Interviewer: The target is a DtxR family iron (metal) dependent repressor from Eubacteriales.

Target sequence: MDNNTITPSLENYLKTIYLLHKADSSVRLIDIAERMSVSKPSANRAVAELSEKGFVEHEKFGPIRLTDQGIATAQKLLAKFDTIKRFLMNVLKLSEALAVSEACVLEHTIQDVTLNQMAALI

Starting nanobody, numbered sequentially along the chain: EVQLVESGGGLVQPGGSLRLSCAASGRTVNAYTMGWFRQAPGKGRELVASISWDGGSTYYPDSVEGRFTISRDNAKRMVYLQMNSLRAEDTAVYYCAAILLFGNGGGYRYWGQGTQVTVSS

Backbone model:
């Protein structure tokens, strides 16, 4: 599973589903589409792919639920995003808007060694 | 769908304190990172505090660190800014805002109407 990576786009969907789940007991497709600023059909395709890969479960017309694998993966991705964002804001003194934008890009490509060095400097 | 309404602004003496409140509505609002911005006349908007969705991470610029504290109560859908040791340069309109993560654009998507804070001797 750790070597069966998903695309950056699907990673963003998975993190979004996780945050929505924590904010509300029921995750709906329209909530995902709204937060991601995409169409419902696009969100539906992403959810279907995440379901096929074992990260979520989505019964027709039912809520979207995270699997244990989905929760674990989302938590790792969010920790990585948070480390990068905190480094950019606290060490490089970037604005929050820019730090969020840059962290969203860097989290998909940055190597663990770089991330660890970032964390050490916070 | 997300609506933010600030309150608690007013006139205060230097060295005084105020607590700003932001009432948030919307099904997904607790998933957002929340921030307080201020805008003094003739200046751009400046972030003065932000807090992660679960309250676990906060950020303050040097200009307010140690004087301002952001907090949130997700059960009540409220975000607060406690402002202590106020100075004349803190005079501004203060805005509550919700930042969009993991979507198009990296900027704040939802903003309140603002509340005036005036610090005068």
């Amino acid at each position: 599973m750790d070597n069966n990576t998903i695309t950056p786009s699907l990673e963003n969907y998975l993190k979004t589903i996780y945050l929505l789940h924590k904010a509300d007991s029921s995750v709906r497709l329209i909530d995902i589409a709204e937060r991601m600023s995409v169409s419902k059909p696009s969100a539906n395709r992403a959810v279907a792919e995440l379901s096929e890969k074992g990260f979520v479960e989505h019964e027709k017309f039912g809520p979207i639920r995270l699997t244990d694998q989905g929760i674990a993966t989302a938590q790792k991705l969010l920790a990585k995003f948070d480390t990068i964002k905190r480094f950019l804001m606290n060490v490089l003194k970037l604005s929050e808007a820019l730090a969020v934008s840059e962290a969203c890009v860097l989290e998909h490509t940055i190597q663990d060694v770089t991330l660890n060095q970032m964390a050490a400097l916070i | 769908e997300v609506q933010l309404v600030e309150s608690g602004g007013g006139l205060v003496q230097p060295g005084g304190s105020l607590r700003l409140s932001c009432a948030a509505s919307g099904r997904t609002v607790n998933a957002y990172t929340m921030g307080w911005f201020r805008q003094a006349p003739g200046k751009g908007r400046e972030l003065v505090a932000s807090i992660s969705w679960d309250g676990g991470s906060t950020y303050y610029p040097d200009s307010v660190e140690g004087r301002f504290t952001i907090s949130r109560d997700n059960a009540k859908r409220m975000v607060y800014l406690q402002m202590n040791s106020l100075r004349a340069e803190d005079t501004a309109v203060y805005y509550c805002a919700a930042i969009l993560l993991f979507g198009n654009g990296g900027g704040y998507r939802y903003w309140g109407q603002g509340t005036q804070v005036t610090v005068s001797s």

Designer: None of these binders has been made or tested, so all structures and binding effects are predictions.

Interviewer: Is the Gly105Leu variant a stronger or weaker binder than the starting design?

Designer: Weaker, by prediction. Gly105 in CDR3 has no lasting contact with the target, yet leucine leaves the binder without a reliable placement. The loop may need glycine's flexibility or small size. The starting design remains our template.

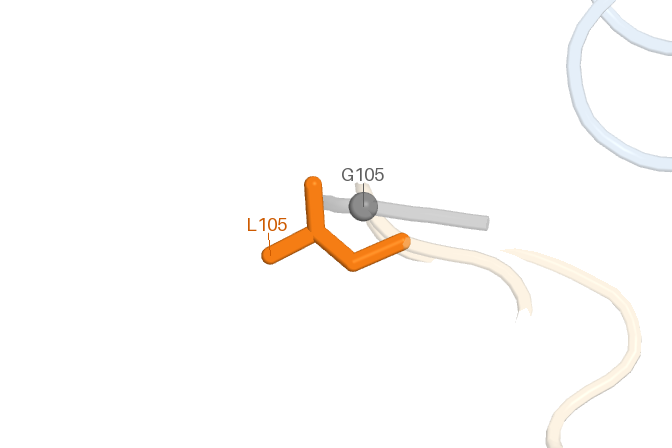
Gly105Leu is shown with the old residue gray and the new orange; target residues, otherwise blue, are too distant to appear. Only one of the repeated predictions is pictured each time, with dashes for its possible hydrogen bonds; the text counts only contacts that most of the models share.

Interviewer: Say we put Ile99Leu into the binder. Gain, loss, or no real change?

Designer: A predicted gain, and this becomes the template. In CDR3, isoleucine rests against target Val100, whereas leucine only grazes target Lys85, Glu96 and Val100. The benefit may come from the loop resettling: binder Phe102 reaches target Asn12 and Cys104, and binder Asn104 forms a backbone-to-backbone hydrogen bond with target Met36, though binder Tyr32 loosens from target Arg35.

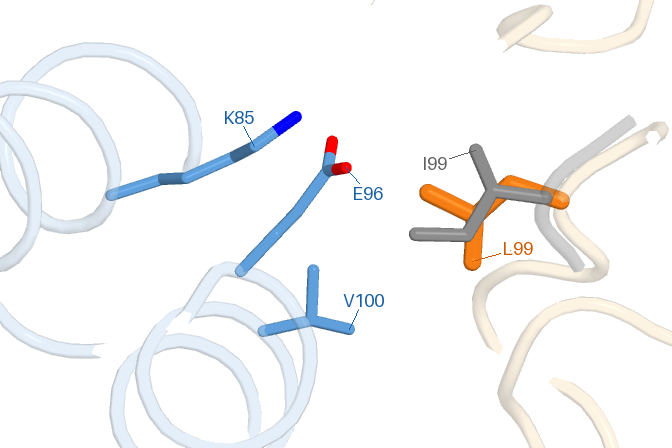
Ile99Leu appears with target Lys85, Glu96 and Val100.

Interviewer: Does Tyr32Glu/Ser57Ala compromise recognition of the target?

Designer: Yes, severely in the prediction. The template's Tyr32 in CDR1 brushes target Arg35, and its Ser57 in CDR2 hydrogen-bonds to target Asp82. Alanine cannot make that bond, but the variant has no dependable docked structure, so I can't divide the blame.

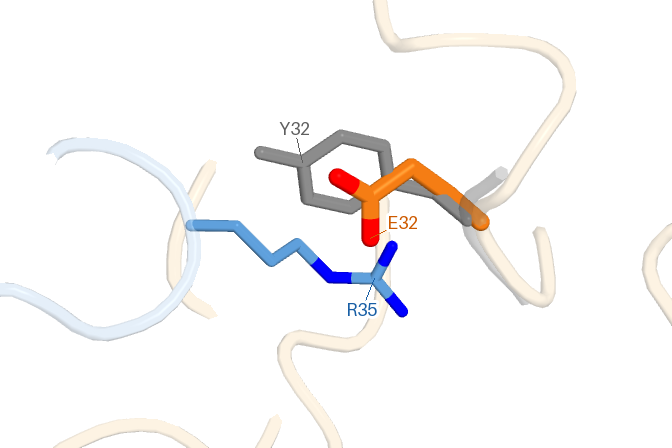
Tyr32Glu is shown beside target Arg35.

Interviewer: Is Ser50Asn/Leu101Asp stronger or weaker than the template?

Designer: Stronger, as modelled, and both replacements carry forward. Asn50 in CDR2 preserves serine's hydrogen bond to target Glu96. In CDR3, Leu101 lies against target Phe81 and Val100; aspartate keeps the Phe81 contact and adds a salt bridge to target Lys85. That pairing may outweigh repulsion from nearby Glu96, although neither replacement is isolated. Binder Asp62 also pairs with target Lys93, and binder Tyr32 and Ser57 settle against target Arg35 and Arg86, respectively.

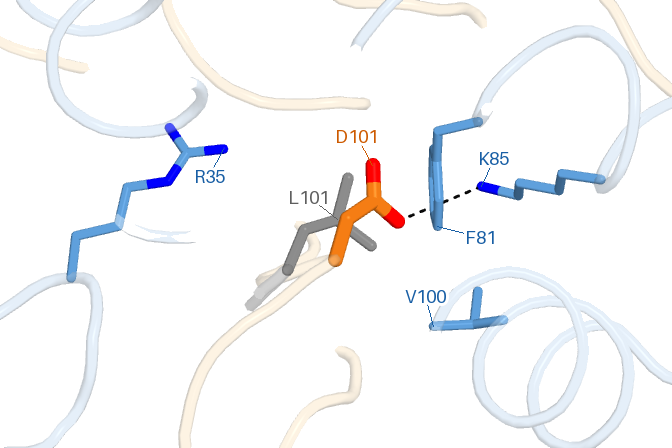
Leu101Asp appears with target Arg35, Phe81, Lys85 and Val100.

Interviewer: Suppose we introduce Asp101Asn/Tyr108Asn. Gain or loss?

Designer: A computed loss. In CDR3, neutral Asn101 gives up target Lys85 and Phe81 for Leu19, while Asn108 trades tyrosine's hold on target Glu96 for a hydrogen bond to the backbone of target Glu34. Binder Asn50 loses Glu96 too, and a new salt bridge to it from binder Arg109 apparently cannot compensate.

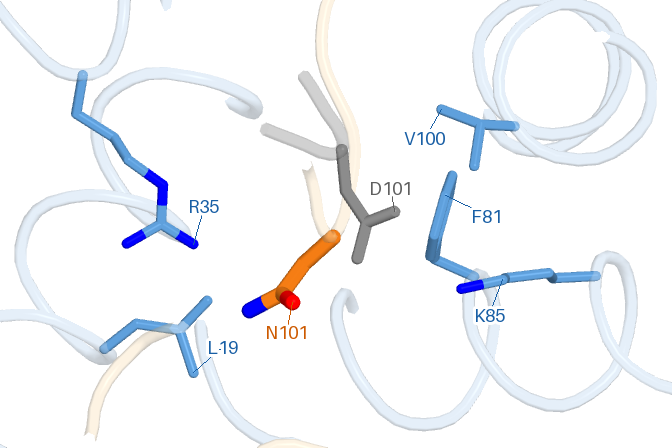
Asp101Asn is shown with target residues including Leu19, Phe81 and Lys85.

Interviewer: Does Thr28Pro compromise recognition?

Designer: Yes, predicted recognition suffers. Thr28 in CDR1 touches target Leu20 and Asp31, while proline retains only Leu20. Binder Arg109 also loses its hydrogen bond to the backbone of target Glu34. Proline's rigid ring may suit this loop poorly.

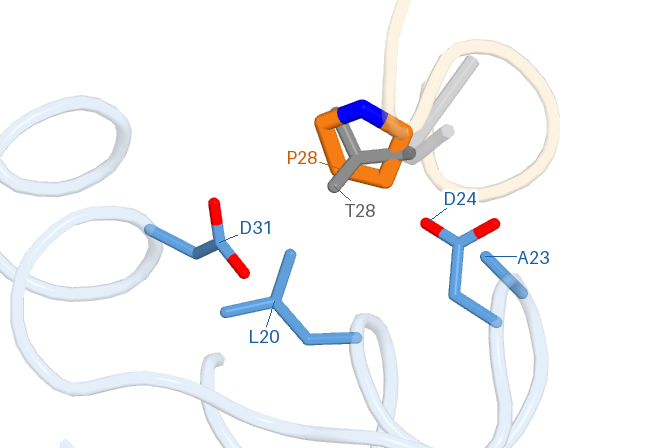
Thr28Pro appears with target Leu20, Ala23, Asp24 and Asp31.

Interviewer: Is Asn104Pro a stronger or weaker binder?

Designer: Neither; it is predicted to be about on par, so the template stays. Asn104 in CDR3 hydrogen-bonds with target Met36 and Ser37. Proline instead leans on Met36, and binder Phe102 gains target Thr16, so packing may offset the lost bonds.

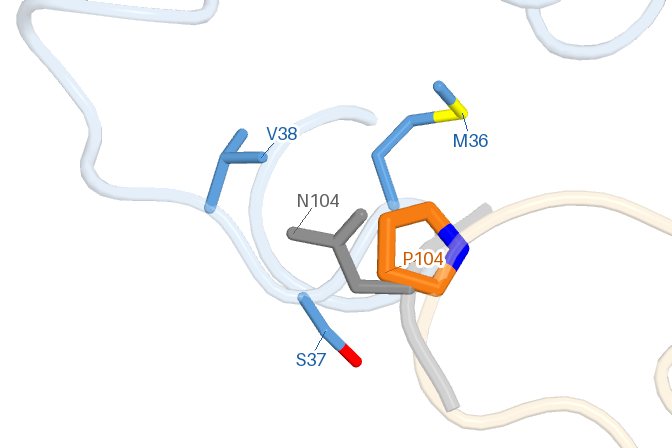
Asn104Pro is shown beside target Met36, Ser37 and Val38.

Interviewer: Say we make Asp101Gly/Phe102Tyr. Gain, loss, or no real change?

Designer: A large predicted loss. Glycine gives up the salt bridge to target Lys85 and the contact with target Phe81. Binder Phe102 nestles among target Asn12, Lys15, Leu19, Leu78 and Phe81; tyrosine loses Asn12 and Leu78, perhaps because its hydroxyl fits poorly. Either CDR3 replacement could be responsible.

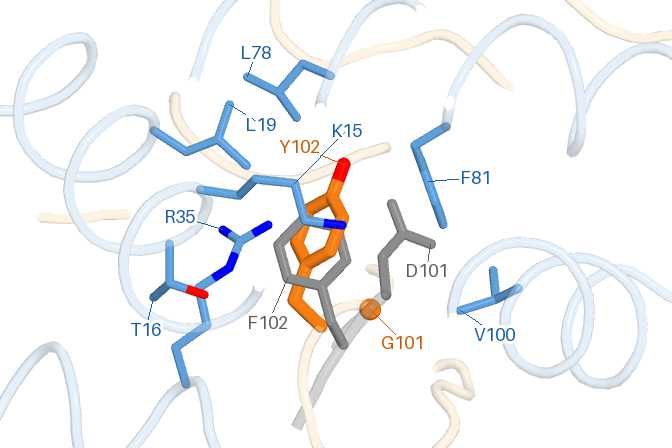
Asp101Gly/Phe102Tyr appears with target residues including Lys15, Leu19, Leu78 and Phe81.

Interviewer: Does Ser57Val/Tyr59Ile impair recognition?

Designer: Yes, in the prediction. These CDR2 positions still touch target Arg86 and Met89, respectively, but valine lacks the hydroxyl that bonds to target Asp82. That is a plausible cost, though removing the tyrosine ring may also matter.

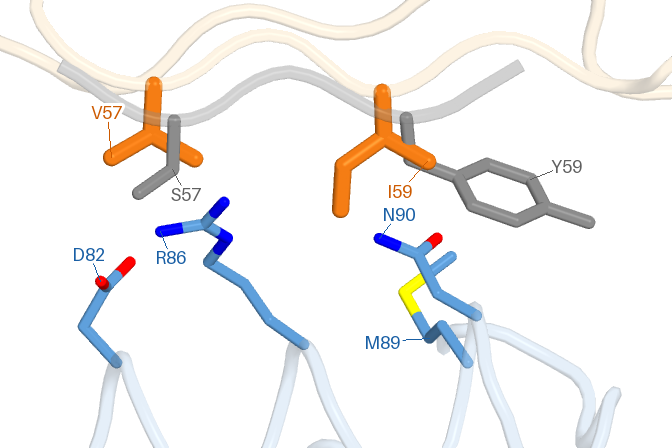
Ser57Val/Tyr59Ile is shown with target Asp82, Arg86, Met89 and Asn90.

Interviewer: Is Tyr59Glu stronger or weaker than the template?

Designer: Weaker, as computed. Glutamate exchanges tyrosine's packing against target Met89 for a salt bridge to target Arg86. Meanwhile, binder Asp62 loses target Lys93, and binder Asp101 switches from target Lys85 to Arg35. The new charge pair seems to come at the expense of existing ones.

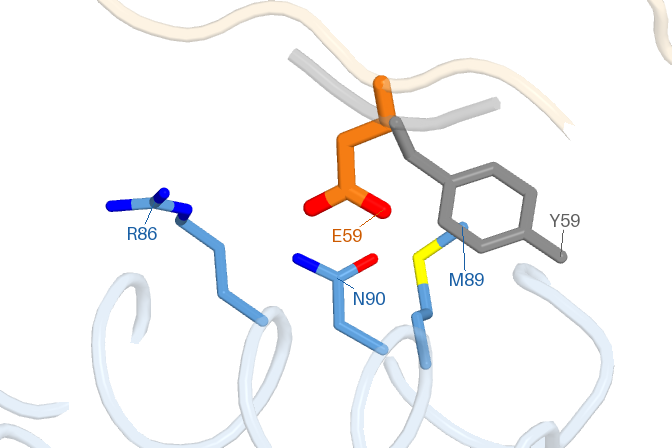
Tyr59Glu appears with target Arg86, Met89 and Asn90.

Interviewer: And with Tyr32Val, is there a gain or a loss?

Designer: A large modelled loss. Both side chains contact target Arg35 from CDR1. Binder Arg109 loses its bond to the backbone of target Glu34, and binder Glu1 approaches that same acidic residue. An aromatic ring may support the loops better, but the contacts don't fully explain so large a drop.

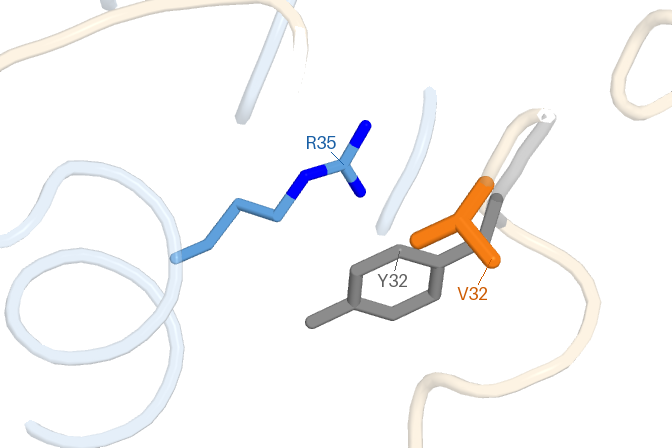
Tyr32Val is shown beside target Arg35.

Interviewer: Does Tyr32Ile/Gly103Ser compromise recognition?

Designer: Yes, predicted recognition falls sharply. Isoleucine still meets target Arg35, and Ser103 in CDR3 presses on target Met36, which glycine only skims. However, binder Asn30 and Ser57 lose target Ala23 and Arg86, respectively, and binder Asn104 loses a bond to target Ser37, suggesting a wider shift in fit.

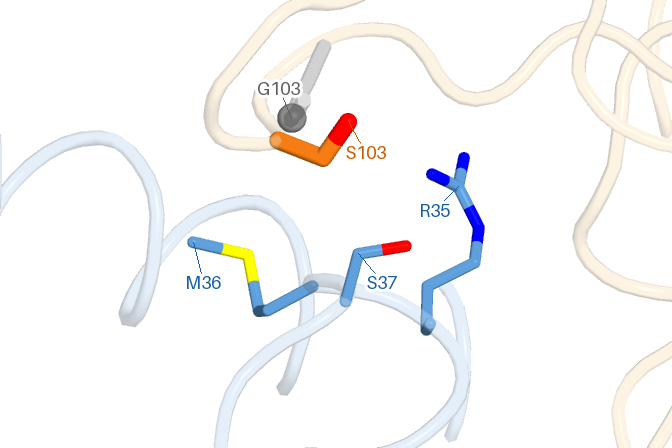
Gly103Ser appears with target Arg35, Met36 and Ser37.

Interviewer: Is Leu99Met/Asn104Ile stronger or weaker?

Designer: Weaker, by prediction. Methionine keeps leucine's contact with target Glu96 and adds target Val100, but isoleucine replaces the hydrogen bonds to target Met36 and Ser37 with glancing contact. Unlike proline there, it offers little packing in return, which may contribute.

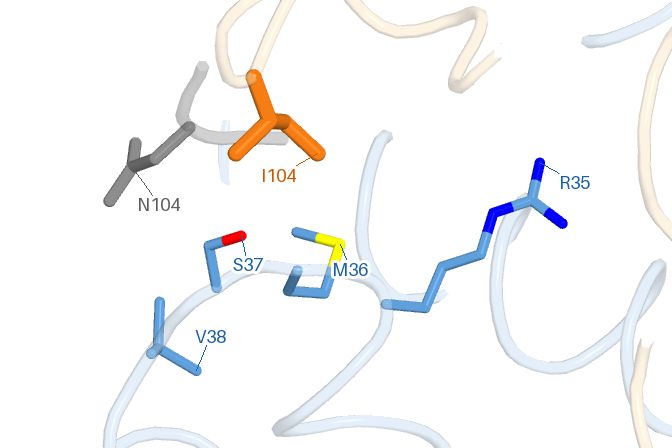
Asn104Ile is shown with target Arg35, Met36, Ser37 and Val38.

Interviewer: Suppose we introduce Leu100Thr/Phe102Glu. Gain, loss, or no real change?

Designer: An expected loss. Threonine drops leucine's contact between CDR3 and target Arg35. Glutamate leaves most of phenylalanine's pocket and pairs with target Lys85, while binder Asp101 loses that partner. The neighboring acids may be competing for it.

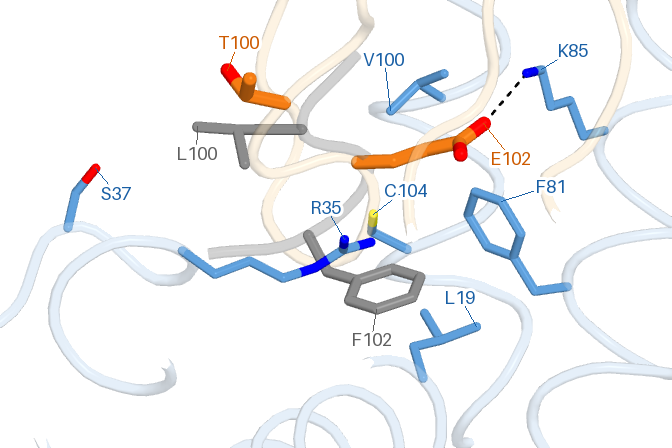
Leu100Thr/Phe102Glu appears with target residues including Arg35, Phe81 and Lys85.

Interviewer: Does Asp101Ser/Asn104Gly hurt recognition?

Designer: Yes, greatly, as modelled. Serine cannot form the salt bridge to target Lys85, and glycine lets go of the hydrogen bonds to target Met36 and Ser37. Both touch the target only lightly, so CDR3 probably loses support on either side of its Phe102, which slips from target Asn12.

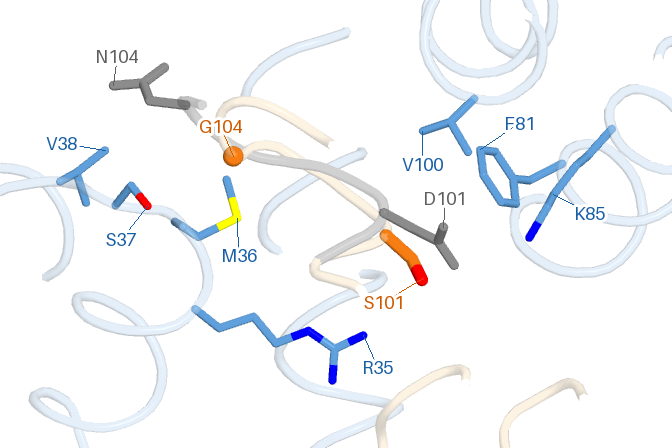
Asp101Ser/Asn104Gly is shown with target residues including Met36, Ser37 and Lys85.

Interviewer: Is Tyr32Leu/Phe102Val a stronger or weaker binder?

Designer: Far weaker in the prediction. Leucine only grazes target Arg35, where tyrosine sits snugly, and valine retains just target Lys15 from phenylalanine's pocket. Valine is probably too short to fill it, though either missing ring could account for the drop.

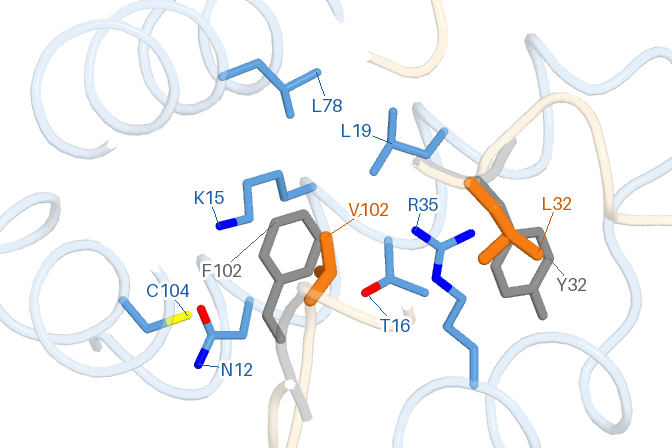
Tyr32Leu/Phe102Val appears with target residues including Lys15, Leu19, Arg35 and Leu78.

Interviewer: Say we make Asn50Leu. Gain or loss?

Designer: No real predicted change, and the template keeps asparagine. Leucine swaps the hydrogen bond to target Glu96 for packing against it and target Met89. Some contacts lapse elsewhere, including binder Phe102 with target Phe81, and the exchange appears to balance out.

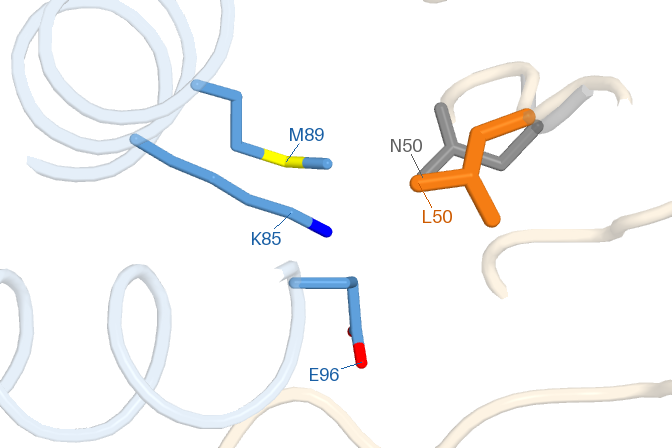
Asn50Leu is shown with target Lys85, Met89 and Glu96.

Interviewer: Does Leu100Ala/Gly106Asp compromise recognition?

Designer: No, predicted recognition improves, and both CDR3 replacements join the template. Alanine touches target Arg35 as leucine does, and binder position 106 makes no persistent contact either way. Binder Phe102 gains target Thr16, and binder Arg109 bonds to the backbone of target Arg35. The loop may seat better, but neither replacement can take sole credit.

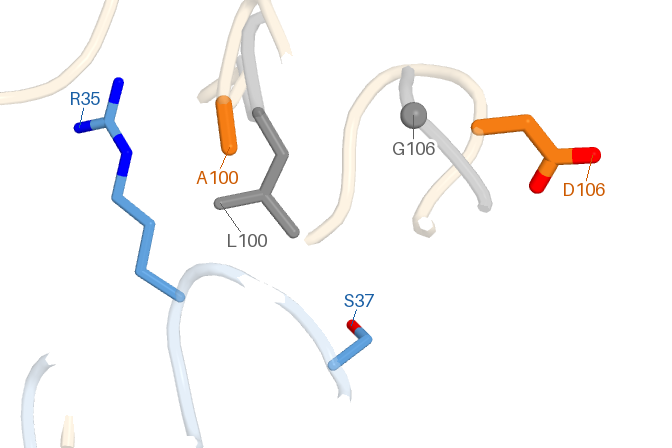
Leu100Ala/Gly106Asp appears with target Arg35 and Ser37.

Interviewer: Which design is best overall?

Designer: The one carrying Ser50Asn/Ile99Leu/Leu100Ala/Leu101Asp/Gly106Asp. It is predicted to bind far better than the start, with a confidently modelled interface.

Final sequence: EVQLVESGGGLVQPGGSLRLSCAASGRTVNAYTMGWFRQAPGKGRELVANISWDGGSTYYPDSVEGRFTISRDNAKRMVYLQMNSLRAEDTAVYYCAALADFGNGDGYRYWGQGTQVTVSS

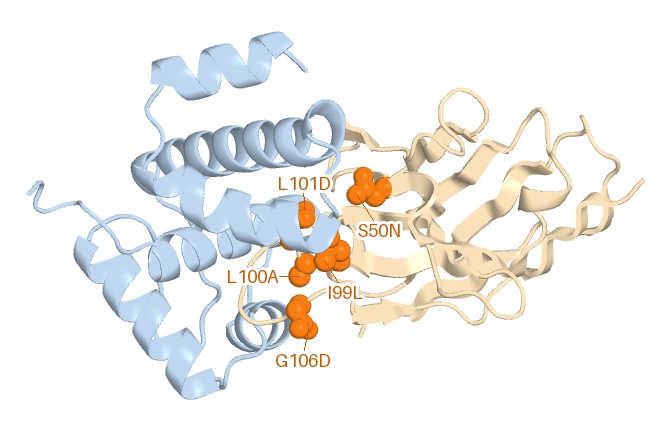
The final complex shows the target pale blue, the binder pale orange and the replaced side chains as orange spheres.

Interviewer: What does this target want from a binder?

Designer: In CDR3, the predictions favor phenylalanine at 102, filling the pocket around target Lys15, Leu19, Leu78 and Phe81, and aspartate at 101, facing target Lys85. Leucine suits binder position 99, and Ala100 with Asp106 works as a pair. Hydrogen bonds link binder Tyr108 to target Glu96, and binder Asn104 and Arg109 to the target's Glu34 to Ser37 stretch.

Elsewhere on the binder, they favor keeping Thr28 and Tyr32, a hydroxyl at 57 for target Asp82, and tyrosine at 59 against target Met89. Binder Arg27 pairs with target Asp24 and Asp31, binder Asp62 with target Lys93, and binder Trp53 covers target Tyr18, Leu19 and Lys22, though no variant probes these. The binder tolerates leucine at 50 and proline at 104.

They disfavor leucine at binder position 105, proline at 28, and new salt bridges that displace existing ones. Every variant that removes binder Asp101 or Phe102 fares worse, though always alongside another replacement. Every variant that removes binder Tyr32 fares far worse, so the predictions favor keeping it even though it makes little direct contact.